# Point mutations in a minibinder against a DUF2007 protein

The binder covered a patch formed mainly by two helices of a DUF2007 domain-containing protein from Actinokineospora. Leucine, isoleucine and alanine side chains made part of this surface oily, while aspartates, a serine and a threonine lay around them.

Target sequence: MTARVVLAEFGQADMHAVARLLRDSGIEVVFAGHGSPDQVVTIAIQEDADAIAVDEHVGMVTARLKEQNAADIEVYDYIDVLTWAAKAKVVTDLTVIVTLW

Starting binder, 82 residues: MSERERARLIMAALAVLQGENAEKFRKRYRERSGEEISAREARRLALKALLNYPHIKDRRFSSPEEILDFIFDLVIKELASQ

Predicted structure:
Amino acid sequence: MTARVVLAEFGQADMHAVARLLRDSGIEVVFAGHGSPDQVVTIAIQEDADAIAVDEHVGMVTARLKEQNAADIEVYDYIDVLTWAAKAKVVTDLTVIVTLW
Amino acid sequence: MSERERARLIMAALAVLQGENAEKFRKRYRERSGEEISAREARRLALKALLNYPHIKDRRFSSPEEILDFIFDLVIKELASQ
Repeated sequence: MTARVVLAEFGQADMHAVARLLRDSGIEVVFAGHGSPDQVVTIAIQEDADAIAVDEHVGMVTARLKEQNAADIEVYDYIDVLTWAAKAKVVTDLTVIVTLW
Repeated sequence: MSERERARLIMAALAVLQGENAEKFRKRYRERSGEEISAREARRLALKALLNYPHIKDRRFSSPEEILDFIFDLVIKELASQ
């Protein structure tokens, strides 16, 4: 089962680098681009996304999800989404410890 | 694919910088640089340094503390070069 994340760039963060890293790790990424918070929420619901990651406006996006009865979709600041993804999909036996190549 | 494994290792290393480990990193950063940074900024700096490091697939770590030391050294090296 593949995690799906919607990324939105409301500010100046390099969200394309974040998208590339997530995709390379095996996560499905839908890049919402310049969408408004309403458009981003609509996309996330339509795509049945597990999470939304944004560089700004976490609170606004969260509020819009609640208005649409979709509060089960999690919203993260973009730095935090990488940690979420690692725990959920990549590092189940963490420890990175012993990644034998 | 080698890109998939590298991406997963970068994300796993970044995931170490949470809670107590993030606080240890922030303390060492303050001691070394004289600057106070947030946990978010620490992870942002770590991400940048990890993305610039091409050989993480060749590294082996036996503990989270070794990963923390590695990330810190990368960040400080990046800081010194700029």

All structures, and all judgments of stronger or weaker binding, came from computation rather than measurement. Each mutant was built on the working design, the best one so far, and compared with it. Mutations always refer to the binder.

1. Consider M11I. In the binder's first helix, Met11 lay against target Leu21, Ser25, Ala85 and Ala86. Predicted affinity rose, and the mutant became the working design. Ile11 gave up Ser25 and reached target Leu82, suggesting that a compact, branched side chain suited the hydrophobic surface shared by the two target helices.

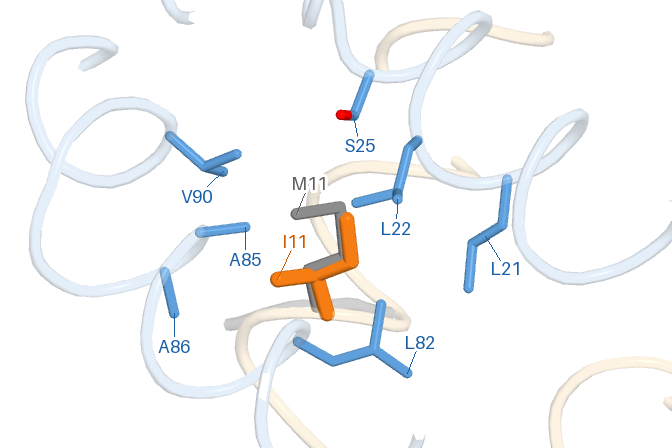
M11I near target Leu21, Leu82, Ala85 and Ala86, with the old side chain gray, the new one orange and target residues blue. Here and below, any dashes link polar atoms that lie close in one sampled model; the text counts only contacts that most of the models share.

2. R8E changed a first-helix arginine that hydrogen-bonded to the backbone of target Ser25, touched Val90 and formed a salt bridge with Asp93. The computed verdict was a loss. Glu8 touched Ser25 and Leu94 but made neither polar bond, and its negative charge near Asp93 probably added repulsion.

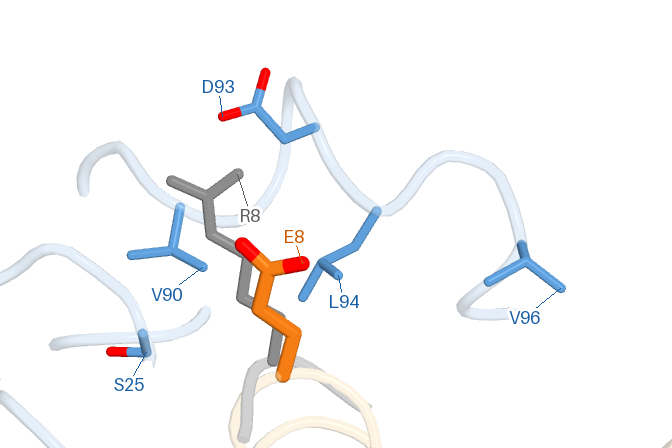
R8E with target Ser25, Val90, Asp93 and Leu94.

3. In the third helix, R40Y replaced an arginine that formed a salt bridge with target Asp77. This mutant was predicted to bind better and was kept. Tyr40 hydrogen-bonded to Asp77 and rested against both it and Ile79. The likely advantage was a ring that covered nonpolar surface while its hydroxyl still engaged the aspartate.

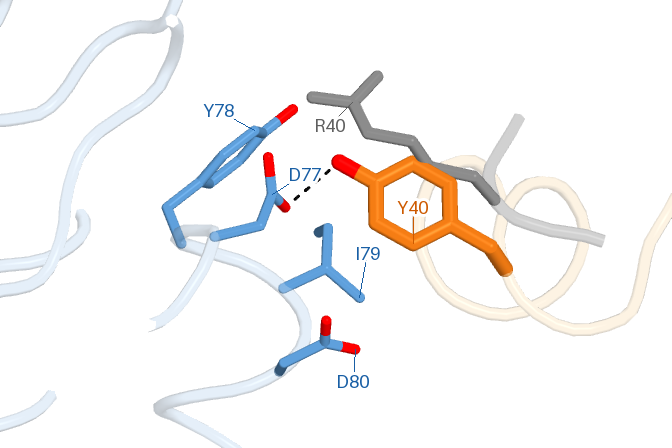
R40Y with target Asp77 and Ile79.

4. Y40M+L51I altered that tyrosine, with its Asp77 and Ile79 contacts, and a third-helix leucine that grazed target Ala17. The binder lost predicted affinity. Met40 retained only Ile79, while Ile51 still grazed Ala17. The missing hydrogen bond was a plausible cause, although the two mutations were not separated.

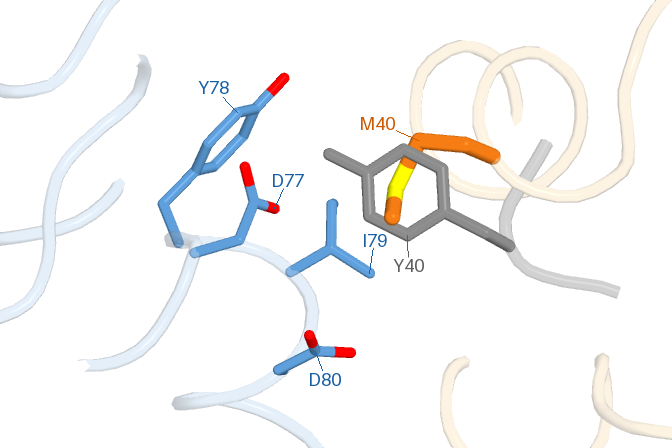
Y40M with target Asp77 and Ile79.

5. With Y40A installed alone, in place of the ring on target Asp77 and Ile79, the model gave an inferior binder. Ala40 made no lasting contact, supporting the idea that the tyrosine's reach and hydroxyl were useful.

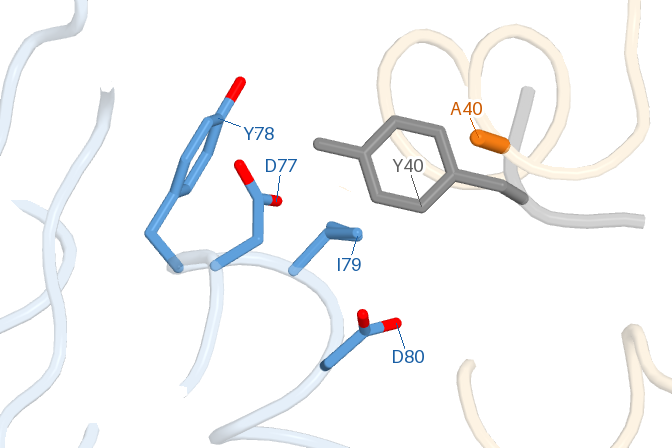
Y40A with target Asp77 and Ile79.

6. L47I concerned a third-helix leucine that sat against target Tyr78, Ile79 and Leu82. Predicted affinity fell steeply. Ile47 held only Leu82. Isoleucine is as large as leucine but branches closer to the backbone, so shape apparently mattered here as well as hydrophobicity.

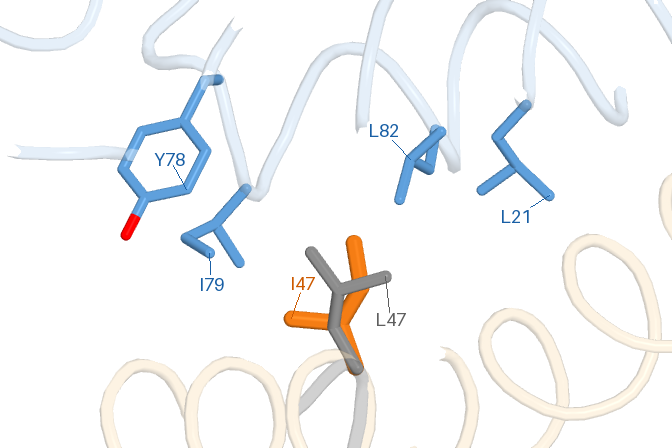
L47I with target Tyr78, Ile79 and Leu82.

7. R8K+R44E changed Arg8, which contacted target Ser25, Val90 and Asp93, and third-helix Arg44, which touched Ile79. The prediction was a loss. Lys8 stayed positive yet lost the Asp93 salt bridge. Glu44 kept Ile79 and hydrogen-bonded to Tyr78, and binder Arg43 paired with target Asp80. Lysine's shorter reach or the extra acid near an acidic surface could have been responsible.

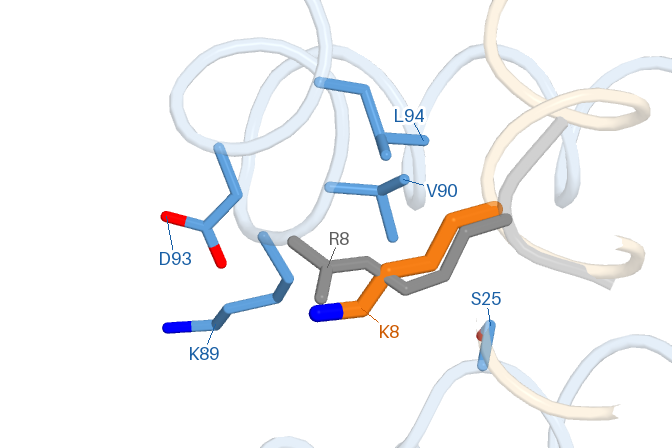
R8K with target Ser25, Val90 and Asp93.

8. R43V replaced a third-helix arginine that only brushed target Ile79, Asp80 and Thr83. The mutant was predicted to bind far worse, and it could not be placed reliably on the target. Such light contacts did not explain so large an effect. Lost charge complementarity or valine's poor fit in helices may have contributed.

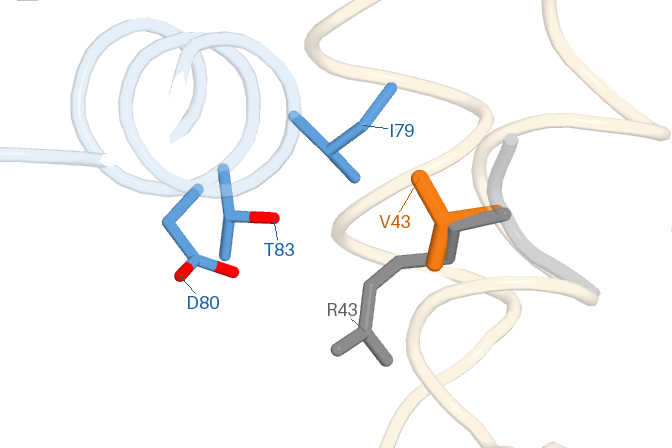
R43V laid onto the earlier design's pose, with target Ile79, Asp80 and Thr83.

9. P64N altered a fourth-helix proline that touched target Val98. The binder kept roughly the same predicted affinity, so the working design stood. Asn64 hydrogen-bonded to target Thr99, the binder shifted, and Arg8 lost its Asp93 salt bridge. Gains and losses may have cancelled.

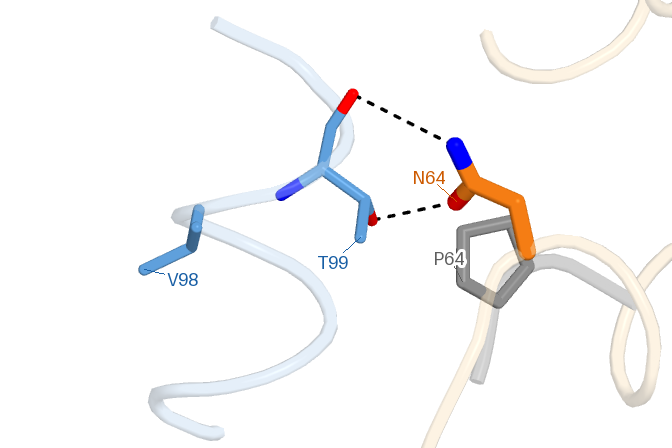
P64N with target Val98 and Thr99.

10. First-helix Glu3 formed a salt bridge with target Arg20 but also lay near the like-charged Asp24. With E3D installed, the model gave an equivalent binder, which was not kept. The shorter Asp3 lost Arg20 and stayed near Asp24, implying that this salt bridge contributed little.

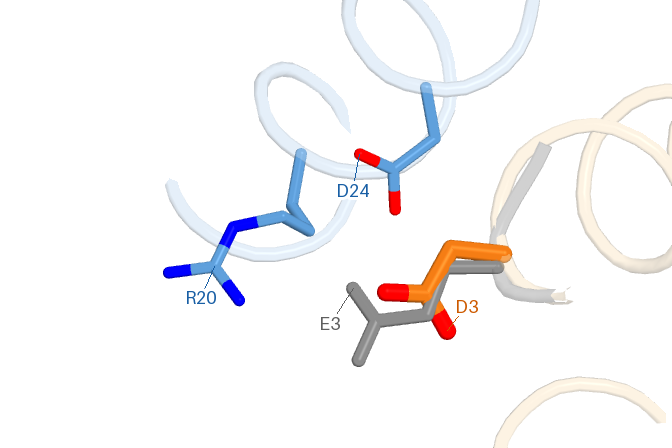
E3D with target Arg20 and Asp24.

11. Consider R8A+Y40N, at the residues contacting target Ser25, Val90 and Asp93 on one side and Asp77 and Ile79 on the other. Predicted affinity was greatly lowered. Ala8 merely skimmed Leu94, Asn40 hardly reached Asp80, and the binder moved. Shortening both side chains probably removed two anchors, though their shares were unknown.

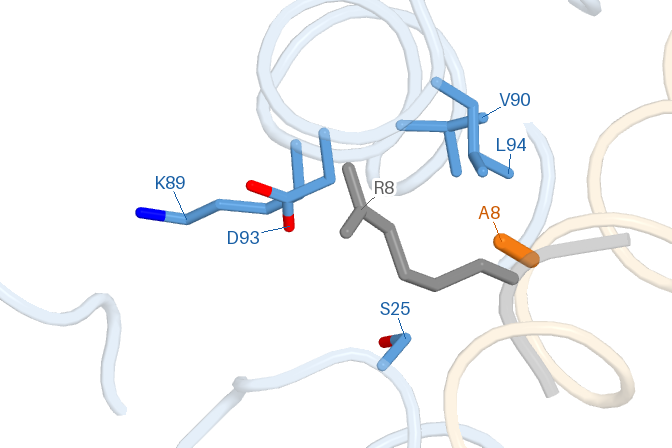
R8A with target Ser25, Val90 and Asp93.

12. A7P changed a first-helix alanine nestled against target Leu21, Asp24 and Ser25. The computed verdict was a large loss. Pro7 touched only Asp24, the binder shifted, and Arg8 left Ser25. Proline lacks the backbone hydrogen that a helix needs and probably distorted this closely fitted stretch.

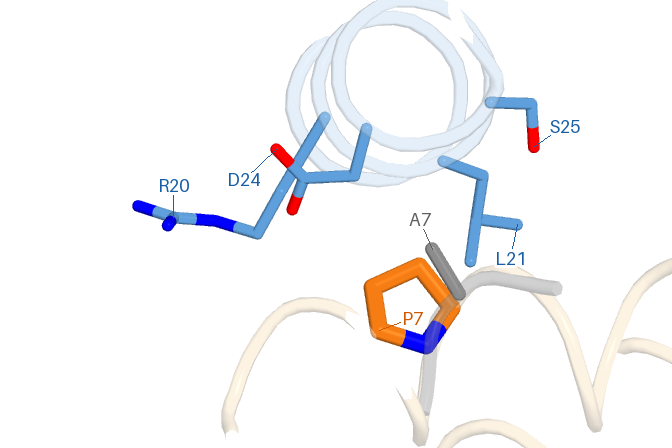
A7P with target Leu21, Asp24 and Ser25.

13. R8E was tried again, now alongside Tyr40, with Arg8 contacting target Ser25, Val90 and Asp93. The mutant was predicted to bind worse and was dropped. Glu8 kept the first two contacts but not the salt bridge, and binder Ile11 lost target Leu21. In both backgrounds, an acid seemed a poor substitute for arginine.

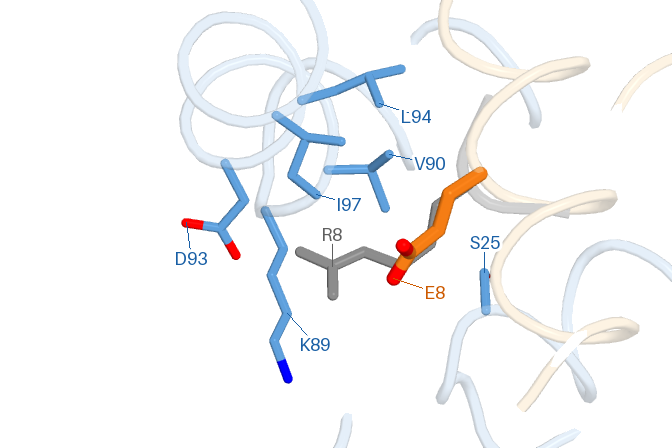
R8E with target Ser25, Val90 and Asp93.

14. L14V+S81A changed a first-helix leucine resting on target Leu82 and a fourth-helix serine with no stable target contact. The binder gained predicted affinity, and both mutations were carried forward. Val14 kept Leu82, while Ala81 made no steady contact. Binder Ile11 regained Leu82, which it had lost with R40Y, and Arg4 regained target Ser25, lost with M11I. Valine may have allowed closer seating, or alanine may have steadied its helix, but neither was tested alone.

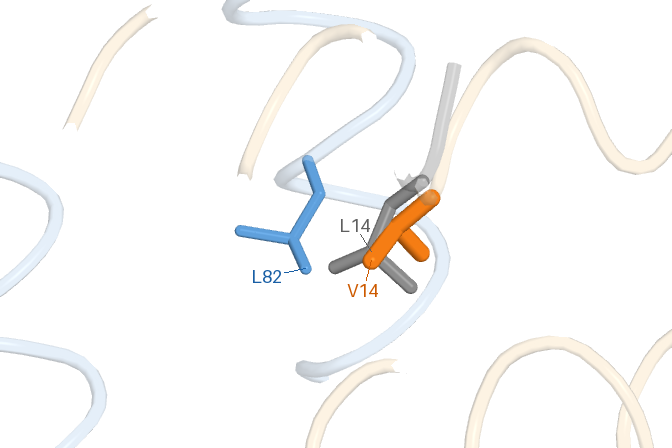
L14V with target Leu82.

15. E5I+A7M altered two first-helix residues: Glu5, without a persistent target contact, and Ala7, against target Asp24 and Ser25. With both installed, the model gave a much inferior binder. Ile5 found no partner, and Met7 touched Leu21 and Asp24. The binder shifted and Arg8 lost its hydrogen bond to Ser25. Crowding at position 7 was a likely cause, though E5I could have contributed.

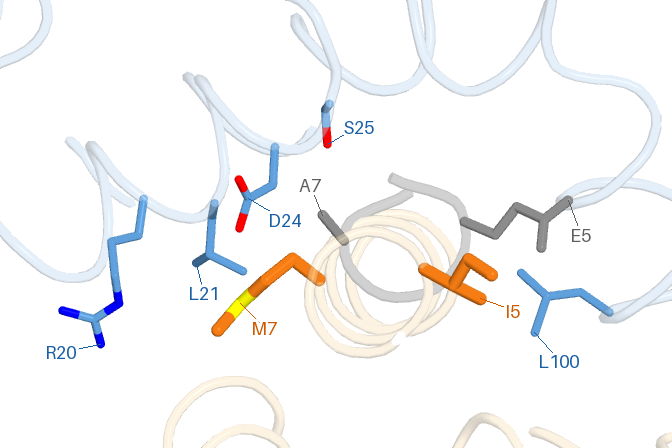
A7M and E5I with target Leu21, Asp24 and Ser25.

16. Consider E3M+F61Y. Glu3 lay near target Asp24, and Phe61, in a loop, touched target Trp101. Predicted affinity was essentially unchanged, and the pair was set aside. Met3 removed the like charge and scarcely met Asp24, while Tyr61 lost Trp101. The effects were presumably small or offsetting.

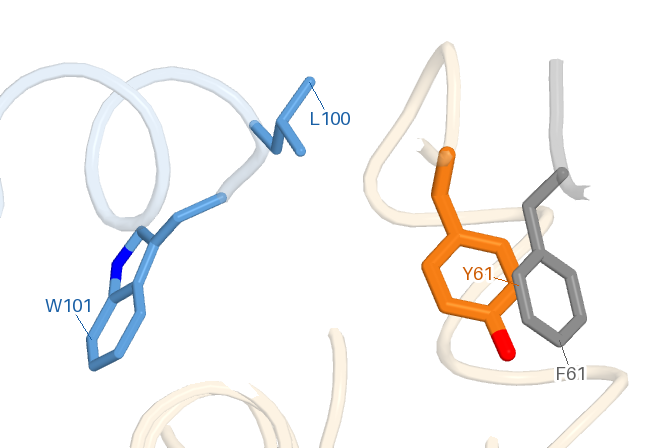
F61Y with target Leu100 and Trp101.

17. R30L replaced a second-helix arginine that had no regular contact with the target. The computed verdict was neutral, and the working design stayed. Leu30 also made none, consistent with a position outside the interface.

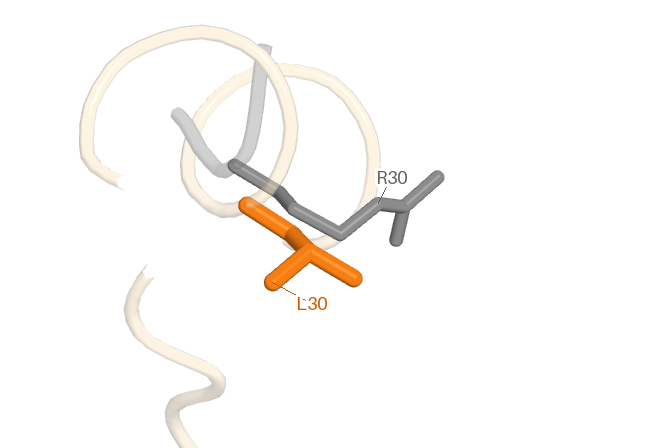
R30L, with no target residue close enough to be drawn.

The best design was mutant 14, which carried M11I, L14V, R40Y and S81A. It was predicted to bind far better than the starting binder, and its interface was modelled with confidence.

Final binder: MSERERARLIIAAVAVLQGENAEKFRKRYRERSGEEISAYEARRLALKALLNYPHIKDRRFSSPEEILDFIFDLVIKELAAQ

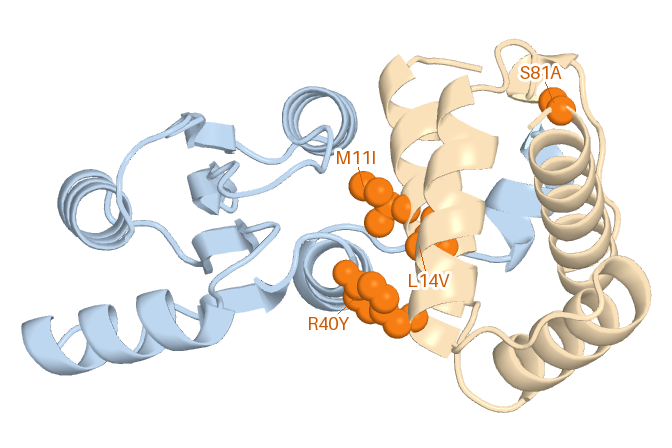
The final complex, with the target pale blue, the binder pale orange and side chains that differ from the start as orange spheres.

## What this target wants from a binder

The predictions favored closely fitted aliphatic side chains over target Leu21, Leu82, Ala85 and Ala86. Isoleucine was preferred to methionine at binder position 11, but leucine was strongly preferred to isoleucine at 47, so each site needed its own shape. Valine suited position 14, at least together with Ala81. Against target Asp24 and Ser25, the small, helix-friendly Ala7 fared best.

Around this core, the predictions favored long side chains that could both pack and hydrogen-bond: Tyr40 at target Asp77 and Ile79, and Arg8 at Ser25 and Val90. They also favored retaining Arg43, despite its light contacts. They argued against an acid at 8, a short side chain at 40, valine at 43, and proline or probably bulk at 7. The mutations tried at positions 3, 30, 61 and 64 made little predicted difference.